# Fitting a minibinder to the surface of a HAD-IA hydrolase

A protein surface that mixes hydrocarbon with polar and charged groups poses a double problem. A binder must fit closely enough to displace water, yet repay any polar group it buries with a new partner. The surface in question, built largely of helices and loops, belongs to a HAD-IA family hydrolase from Actinomadura litoris.

Target sequence: MITRTTCITFDYGGTLSDLYAHPDPELGMRPVTAEAIDTVRALAGQGYRLVLLSNTGPSQDRTRALDRAGVLDVFTALLQSHQTGILKPDPLAYAAVCHAAGCPPEQVMVVGDNYTNDVAGPLAYGMRAAVLRPGGLGPDEHLPYGLHLLRRLTDLPPLLARERQGHRP

Starting minibinder, 69 residues: GKEKRHVRIELTKPDGSTETIEFDYTIDYDDPDYPEKLNTKAALLLRLARTKDPEERKELIEAIKKVGA

All structures and binding effects here are computed predictions, and none is an experimental finding. Each variant makes one change to the incumbent, the best design so far. The first incumbent is the starting design, for which the model finds no reliable placement on the target.

## The binder's helix, first strand and loop

In the presence of L38N, predicted binding appears diminished. The change exchanges a hydrophobic side chain on the binder's helix for a polar amide. Neither design docks convincingly, so contacts cannot explain the difference, and Leu38 stays.

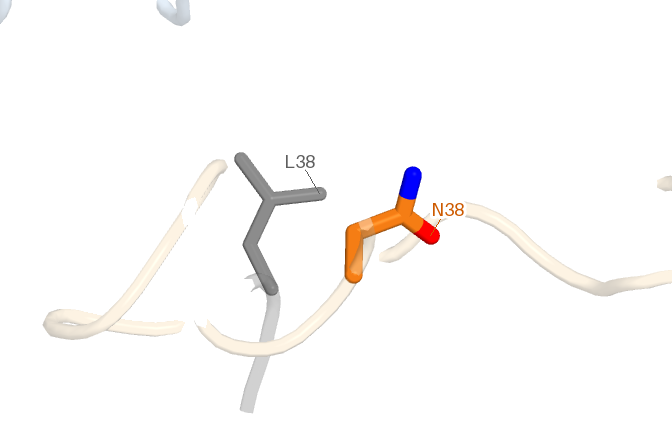
L38N, with the old binder laid onto the new pose and no target residue near enough to draw; close-ups show the old side chain in gray, the new in orange and target residues in blue. Dashes in these pictures mark polar contacts in a single prediction; the text follows the consensus of the predictions, so the two can differ.

L11R leaves predicted binding about the same. Placing a long, positively charged side chain on the binder's first strand does not resolve how the two proteins meet, and the change is not kept.

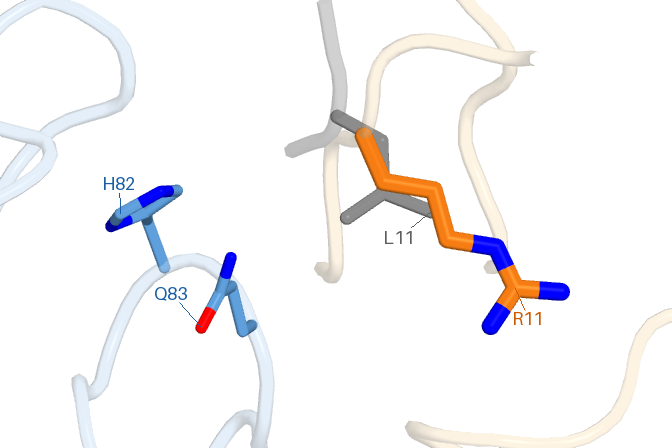
L11R, with the target's His82 and Gln83.

Per the model, binding after Y29A moves sharply upward. The binder now takes a defined position, although Ala29, in a loop, makes no lasting contact with the target. The bulky tyrosine may have obstructed docking or favored another loop shape, but the contacts do not say. This variant becomes the incumbent.

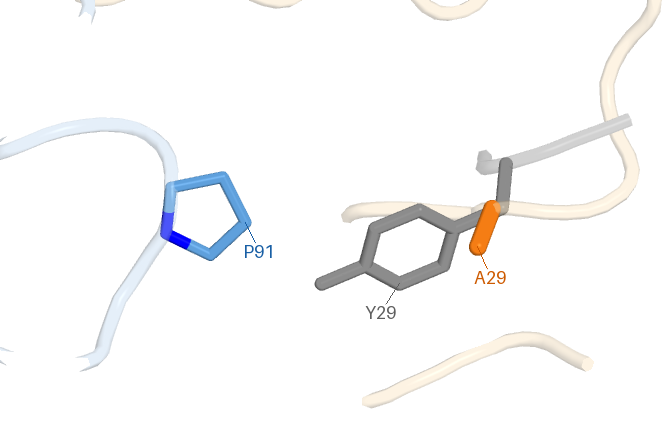
Y29A, with the target's Pro91.

## Around the target's Asp90, Thr84 and Ala96

R5Q is likely to be strongly detrimental to binding, by prediction. In the incumbent, Arg5 on the binder's first strand forms a salt bridge with the target's Asp90. Glutamine can donate hydrogen bonds but carries no charge, and with it the docking becomes uncertain. The ion pair probably helps locate the binder, and Arg5 is retained.

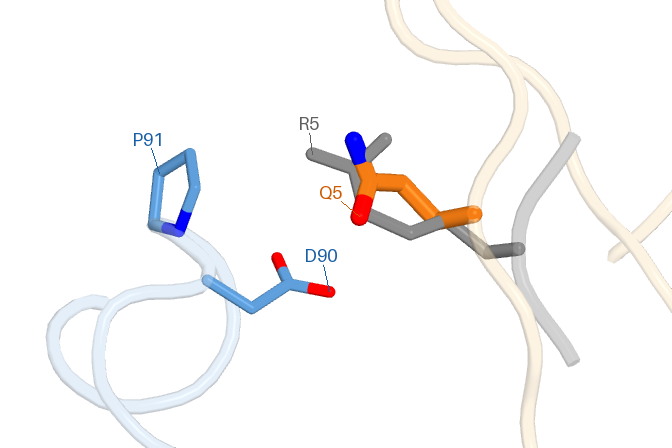
R5Q, with the target's Asp90 and Pro91.

With A49H, modelled binding appears greatly diminished. Ala49 on the binder's helix rests its methyl group against the target's Thr84, whereas the histidine variant has no dependable placement. A ring may simply not fit where the surfaces approach so closely.

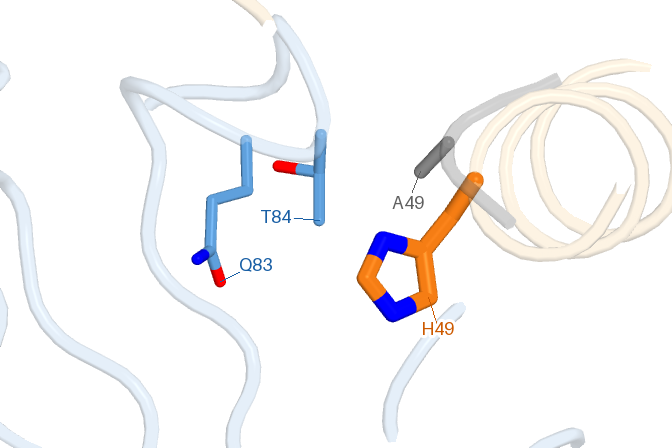
A49H laid onto the earlier design's pose, with the target's Gln83 and Thr84.

Y25Q makes the binder a worse partner in the prediction. Tyr25, on its second strand, lies against the target's Leu92, while glutamine holds no steady contact. The binder's Thr12 gains packing and a main-chain hydrogen bond with His82, and its Leu46 reaches Leu79. However, the Arg5 salt bridge goes, as does the packing of Ile9 on the target's Gln83 and Thr84. These losses apparently outweigh the gains, and Tyr25 stays.

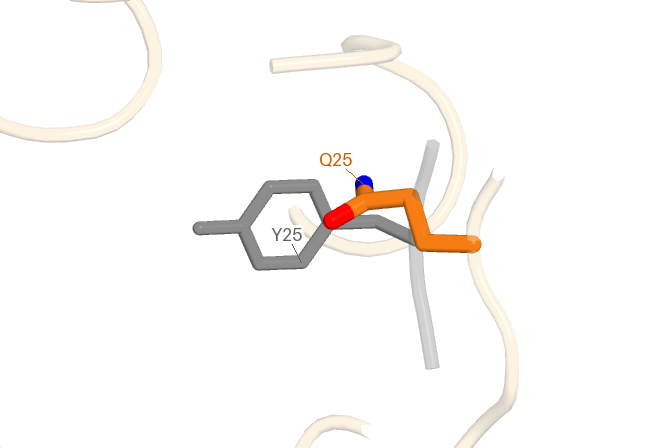
Y25Q, with the old binder laid onto the new pose and no target residue within drawing range.

Computed binding after A49F moves steeply downward, and the binder again loses its defined position. Phenylalanine is nonpolar, yet it shares the fate of histidine here. Size is therefore the likelier difficulty beside the target's Thr84, and alanine remains.

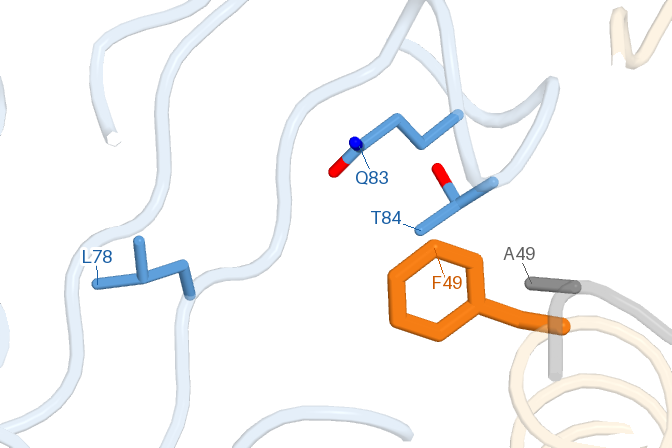
A49F, with the target's Leu78, Gln83 and Thr84.

L46W is expected to be highly detrimental to binding. Leu46 on the binder's helix packs against the target's Ala96, and with tryptophan no credible arrangement emerges. The broad, rigid indole probably cannot occupy a space that suits a branched aliphatic chain, so the incumbent stands.

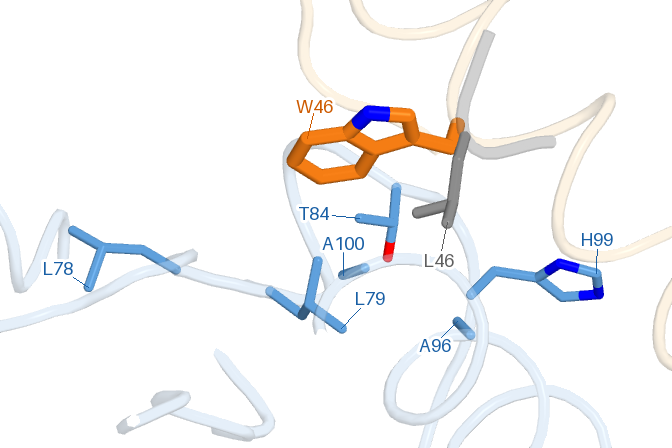
L46W laid onto the earlier design's pose, with target residues including Leu79, Thr84, Ala96 and His99.

## The helical face by the target's Ala95 and Tyr125

In the presence of N39R, predicted binding appears enhanced. Asn39 on the binder's helix hydrogen-bonds to the target's Tyr125 and, through its backbone, to His99. Arginine only grazes Ala95 and Tyr125, but the binder's Leu46 gains packing on Thr84. The benefit may come from a better-seated helix, since the arginine's own contacts hardly explain it. Hydrogen bonds, which must compete with water, can be expendable. This variant becomes the incumbent.

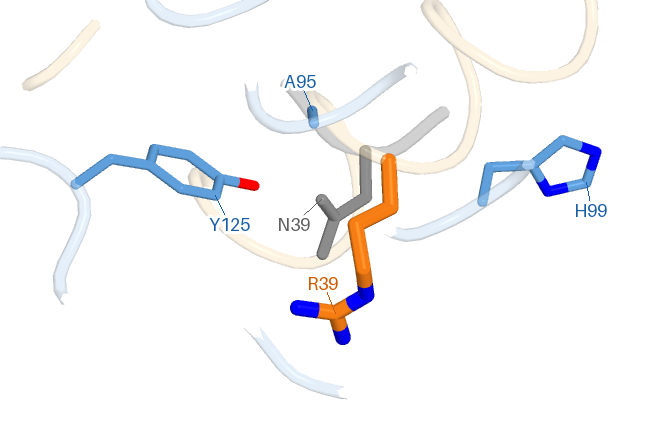
N39R, with the target's Ala95, His99 and Tyr125.

P35K makes the binder bind less well, according to the model. Pro35 in the binder's helix has no persistent target contact, while lysine packs on the target's Tyr125 and hydrogen-bonds to its backbone. The binder's Arg39 also gains packing on Cys98 and His99 and a hydrogen bond to the Cys98 backbone. Yet its Ile9 leaves Gln83, its Glu10 leaves Pro58, and its Leu38 leaves Ala95. New contacts at one edge seem to come at the expense of the others, and proline is kept.

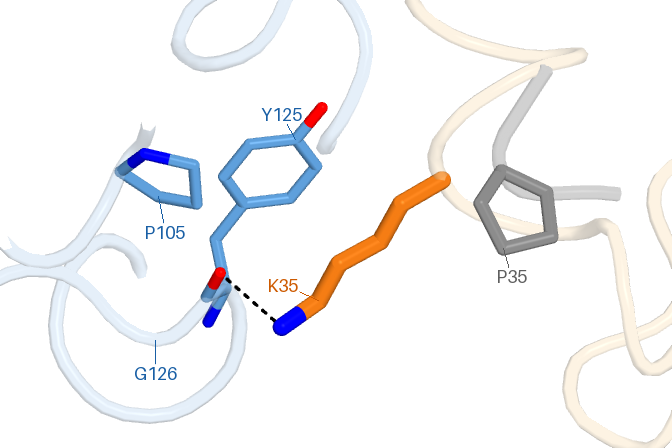
P35K, with the target's Pro105, Tyr125 and Gly126.

Per the model, binding after A42M falls a long way. Ala42 on the binder's helix sits against the target's Ala95 and Ala96, and methionine leaves the docking unresolved. Facing alanines let two helices approach closely, so even a flexible hydrophobic chain may force them apart. Ala42 stays.

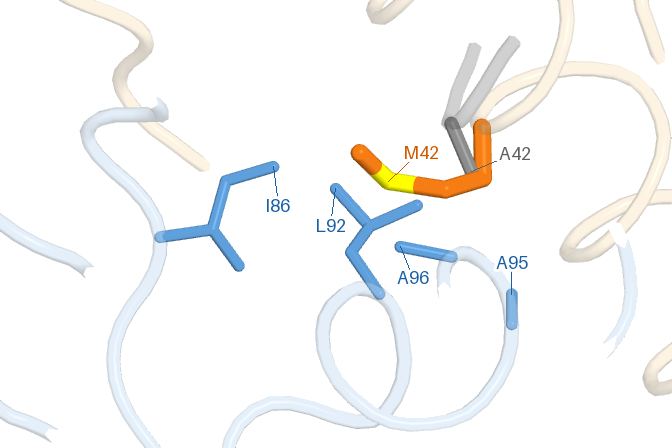
A42M, with the target's Ile86, Leu92, Ala95 and Ala96.

K41Y is predicted to be beneficial for binding. Lys41 on the binder's helix scarcely reaches the target's Leu92, whereas tyrosine packs against it. The binder's Tyr25 gives up its own contact with Leu92, so covering that leucine may matter more than which residue does it. The tyrosine variant is carried forward.

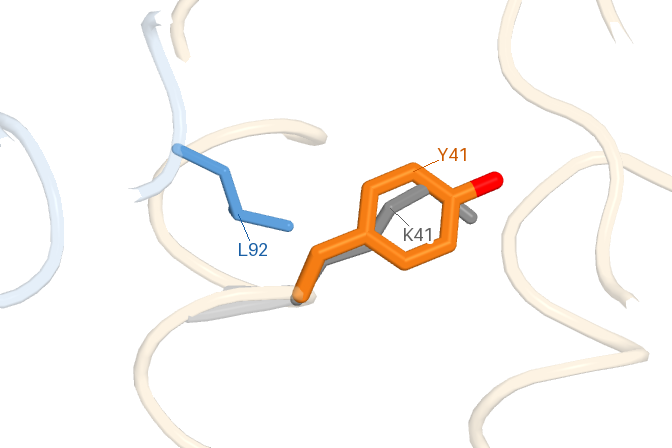
K41Y, with the target's Leu92.

With L38A, computed binding appears much diminished. The binder's Leu38 spans the target's Pro91, Leu92, Ala95 and Tyr125, but alanine merely brushes Leu92 and Ala95. Farther along the helix, Leu46 loses the target's His99. A methyl group seems too small to cover this hydrophobic patch, and the incumbent stands.

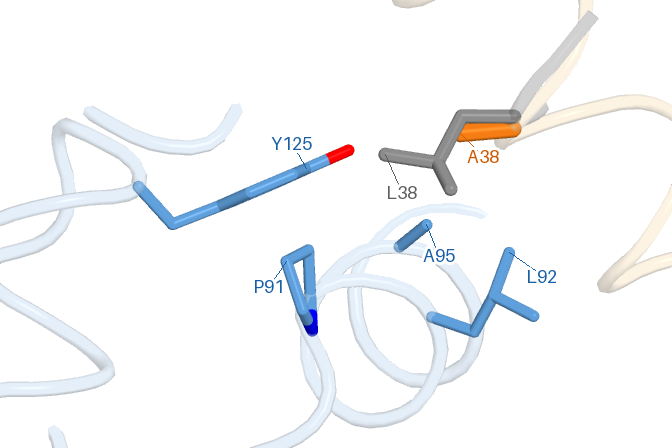
L38A, with the target's Pro91, Leu92, Ala95 and Tyr125.

L38F makes the binder bind far worse in the model. Phenylalanine touches the same target residues as leucine, but the binder shifts and its Leu46 loses Thr84. The ring apparently fits only by displacing the helix. Keeping the same neighbors does not ensure the same fit, and leucine remains.

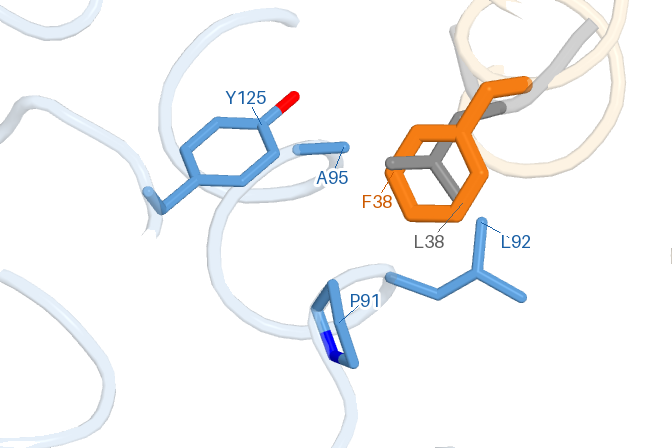
L38F, with the target's Pro91, Leu92, Ala95 and Tyr125.

## The target's Thr84 and Leu92 neighborhoods

Predicted binding after L46F moves far downward. In the incumbent, Leu46 nestles among the target's Leu79, Thr84, Ala96 and His99. Phenylalanine keeps Leu79 and His99 and reaches Ala100, but abandons Thr84 and Ala96. Together with the tryptophan result, this suggests a recess better shaped for leucine than for an aromatic ring, and the change is dropped.

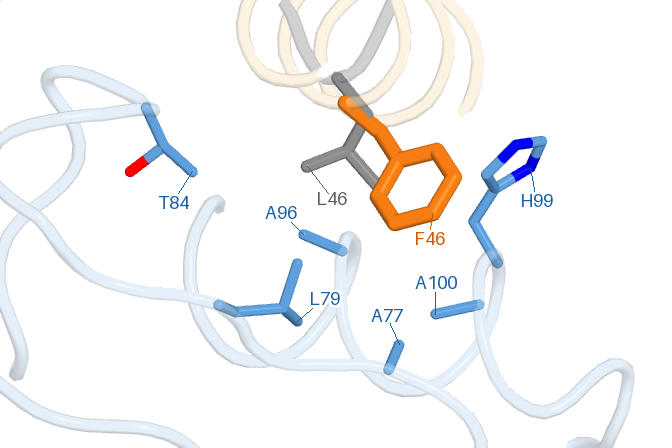
L46F, with target residues including Leu79, Thr84, Ala96, His99 and Ala100.

I9Y is likely detrimental to binding, as modelled. Ile9 on the binder's first strand packs on the target's Gln83 and Thr84, while tyrosine finds no stable contact. The neighboring Glu10 loses both its packing on the target's Pro58 and its main-chain hydrogen bond with His82. The binder's Ile27 gains Leu92, apparently too little to offset a loosened strand, so isoleucine stays.

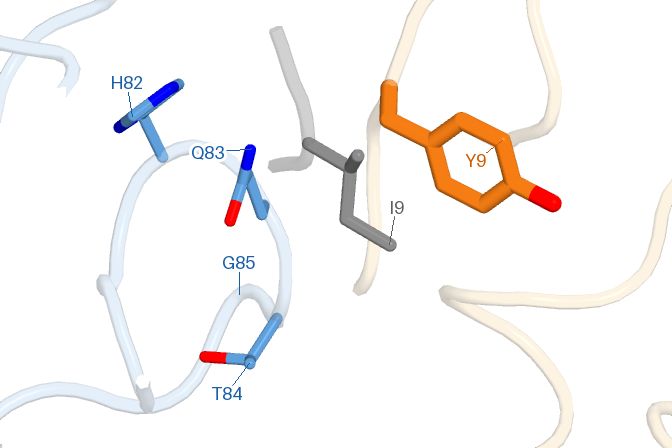
I9Y, with the target's His82, Gln83, Thr84 and Gly85.

In the presence of L38E, predicted binding appears severely diminished, and the binder has no reliable placement. Glutamate brings a charge to the largely nonpolar patch around the target's Pro91 and Leu92, where shedding its water would be costly. Asparagine, alanine, phenylalanine and glutamate all trail leucine, which points to a need for both hydrophobicity and a matching shape. Leu38 is retained.

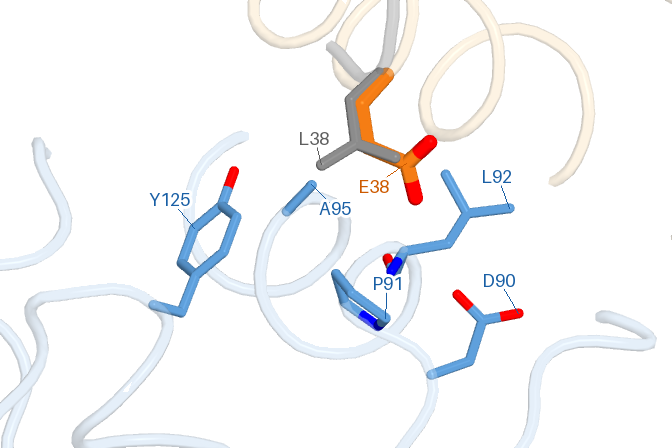
L38E laid onto the earlier design's pose, with target residues including Asp90, Pro91, Leu92 and Tyr125.

Y41L makes the binder bind better, by the model's estimate. Leucine packs on the target's Leu92 just as tyrosine does, while the binder's Leu38 loses Ala95 and Tyr125. The contacts alone do not explain the gain, although a compact aliphatic chain may fit against Leu92 more easily than a ring. This variant becomes the incumbent.

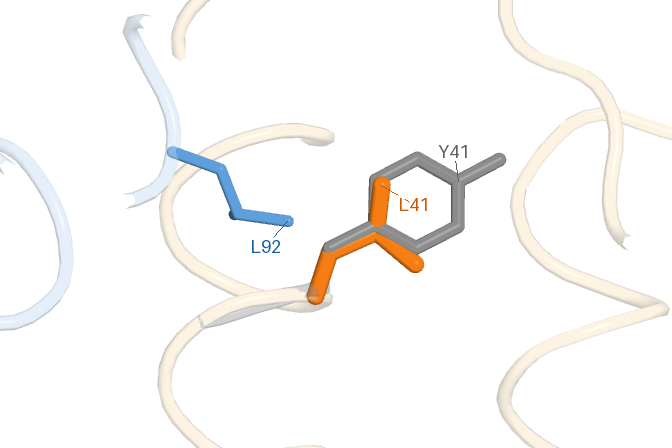
Y41L, with the target's Leu92.

## What the site asks of a binder

The best design carries Y29A, N39R and K41L, the last reached by way of tyrosine. Its predicted binding far exceeds that of the start, and its interface is modelled with confidence.

Final sequence: GKEKRHVRIELTKPDGSTETIEFDYTIDADDPDYPEKLRTLAALLLRLARTKDPEERKELIEAIKKVGA

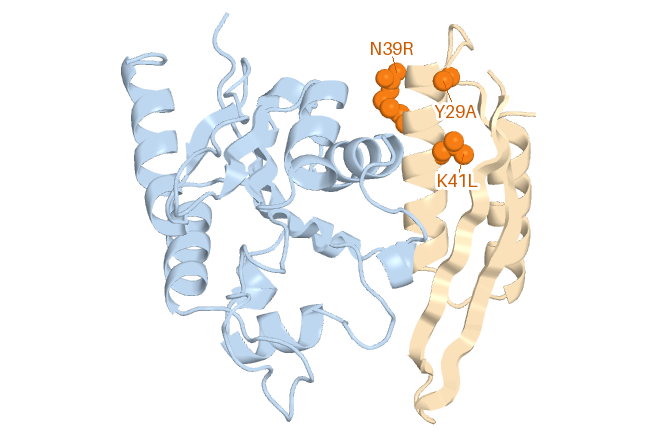
The whole final complex, with the target in pale blue, the binder in pale orange and side chains that differ from the start as orange spheres.

The predictions favor a helix with an aliphatic face. The binder's Leu38, Leu41 and Leu45 gather around the target's Leu92, with Leu45 also meeting Ile86, while Leu46 lies against Leu79, Ala96 and His99. Between them the side chains are small: Ala42 faces the target's Ala95 and Ala96, and Ala49 faces Thr84. Ala43 touches His99, though neither it nor Leu45 is tested by a change.

Beside the helix, the binder's first strand supplies a positive charge at position 5 for the target's Asp90 and a branched Ile9 for Gln83 and Thr84. Its Glu10 packs on Pro58 and pairs backbones with His82, and its Leu11 meets Gln83. The model also prefers alanine at binder position 29 and arginine at 39, for reasons the contacts leave open.

The predictions disfavor bulk at binder positions 42 and 49, aromatic rings at 9, 38 and 46, a small or polar residue at 38, and loss of the charge at 5. They also weigh against added contacts at one edge when these cost the first strand its hold on the target.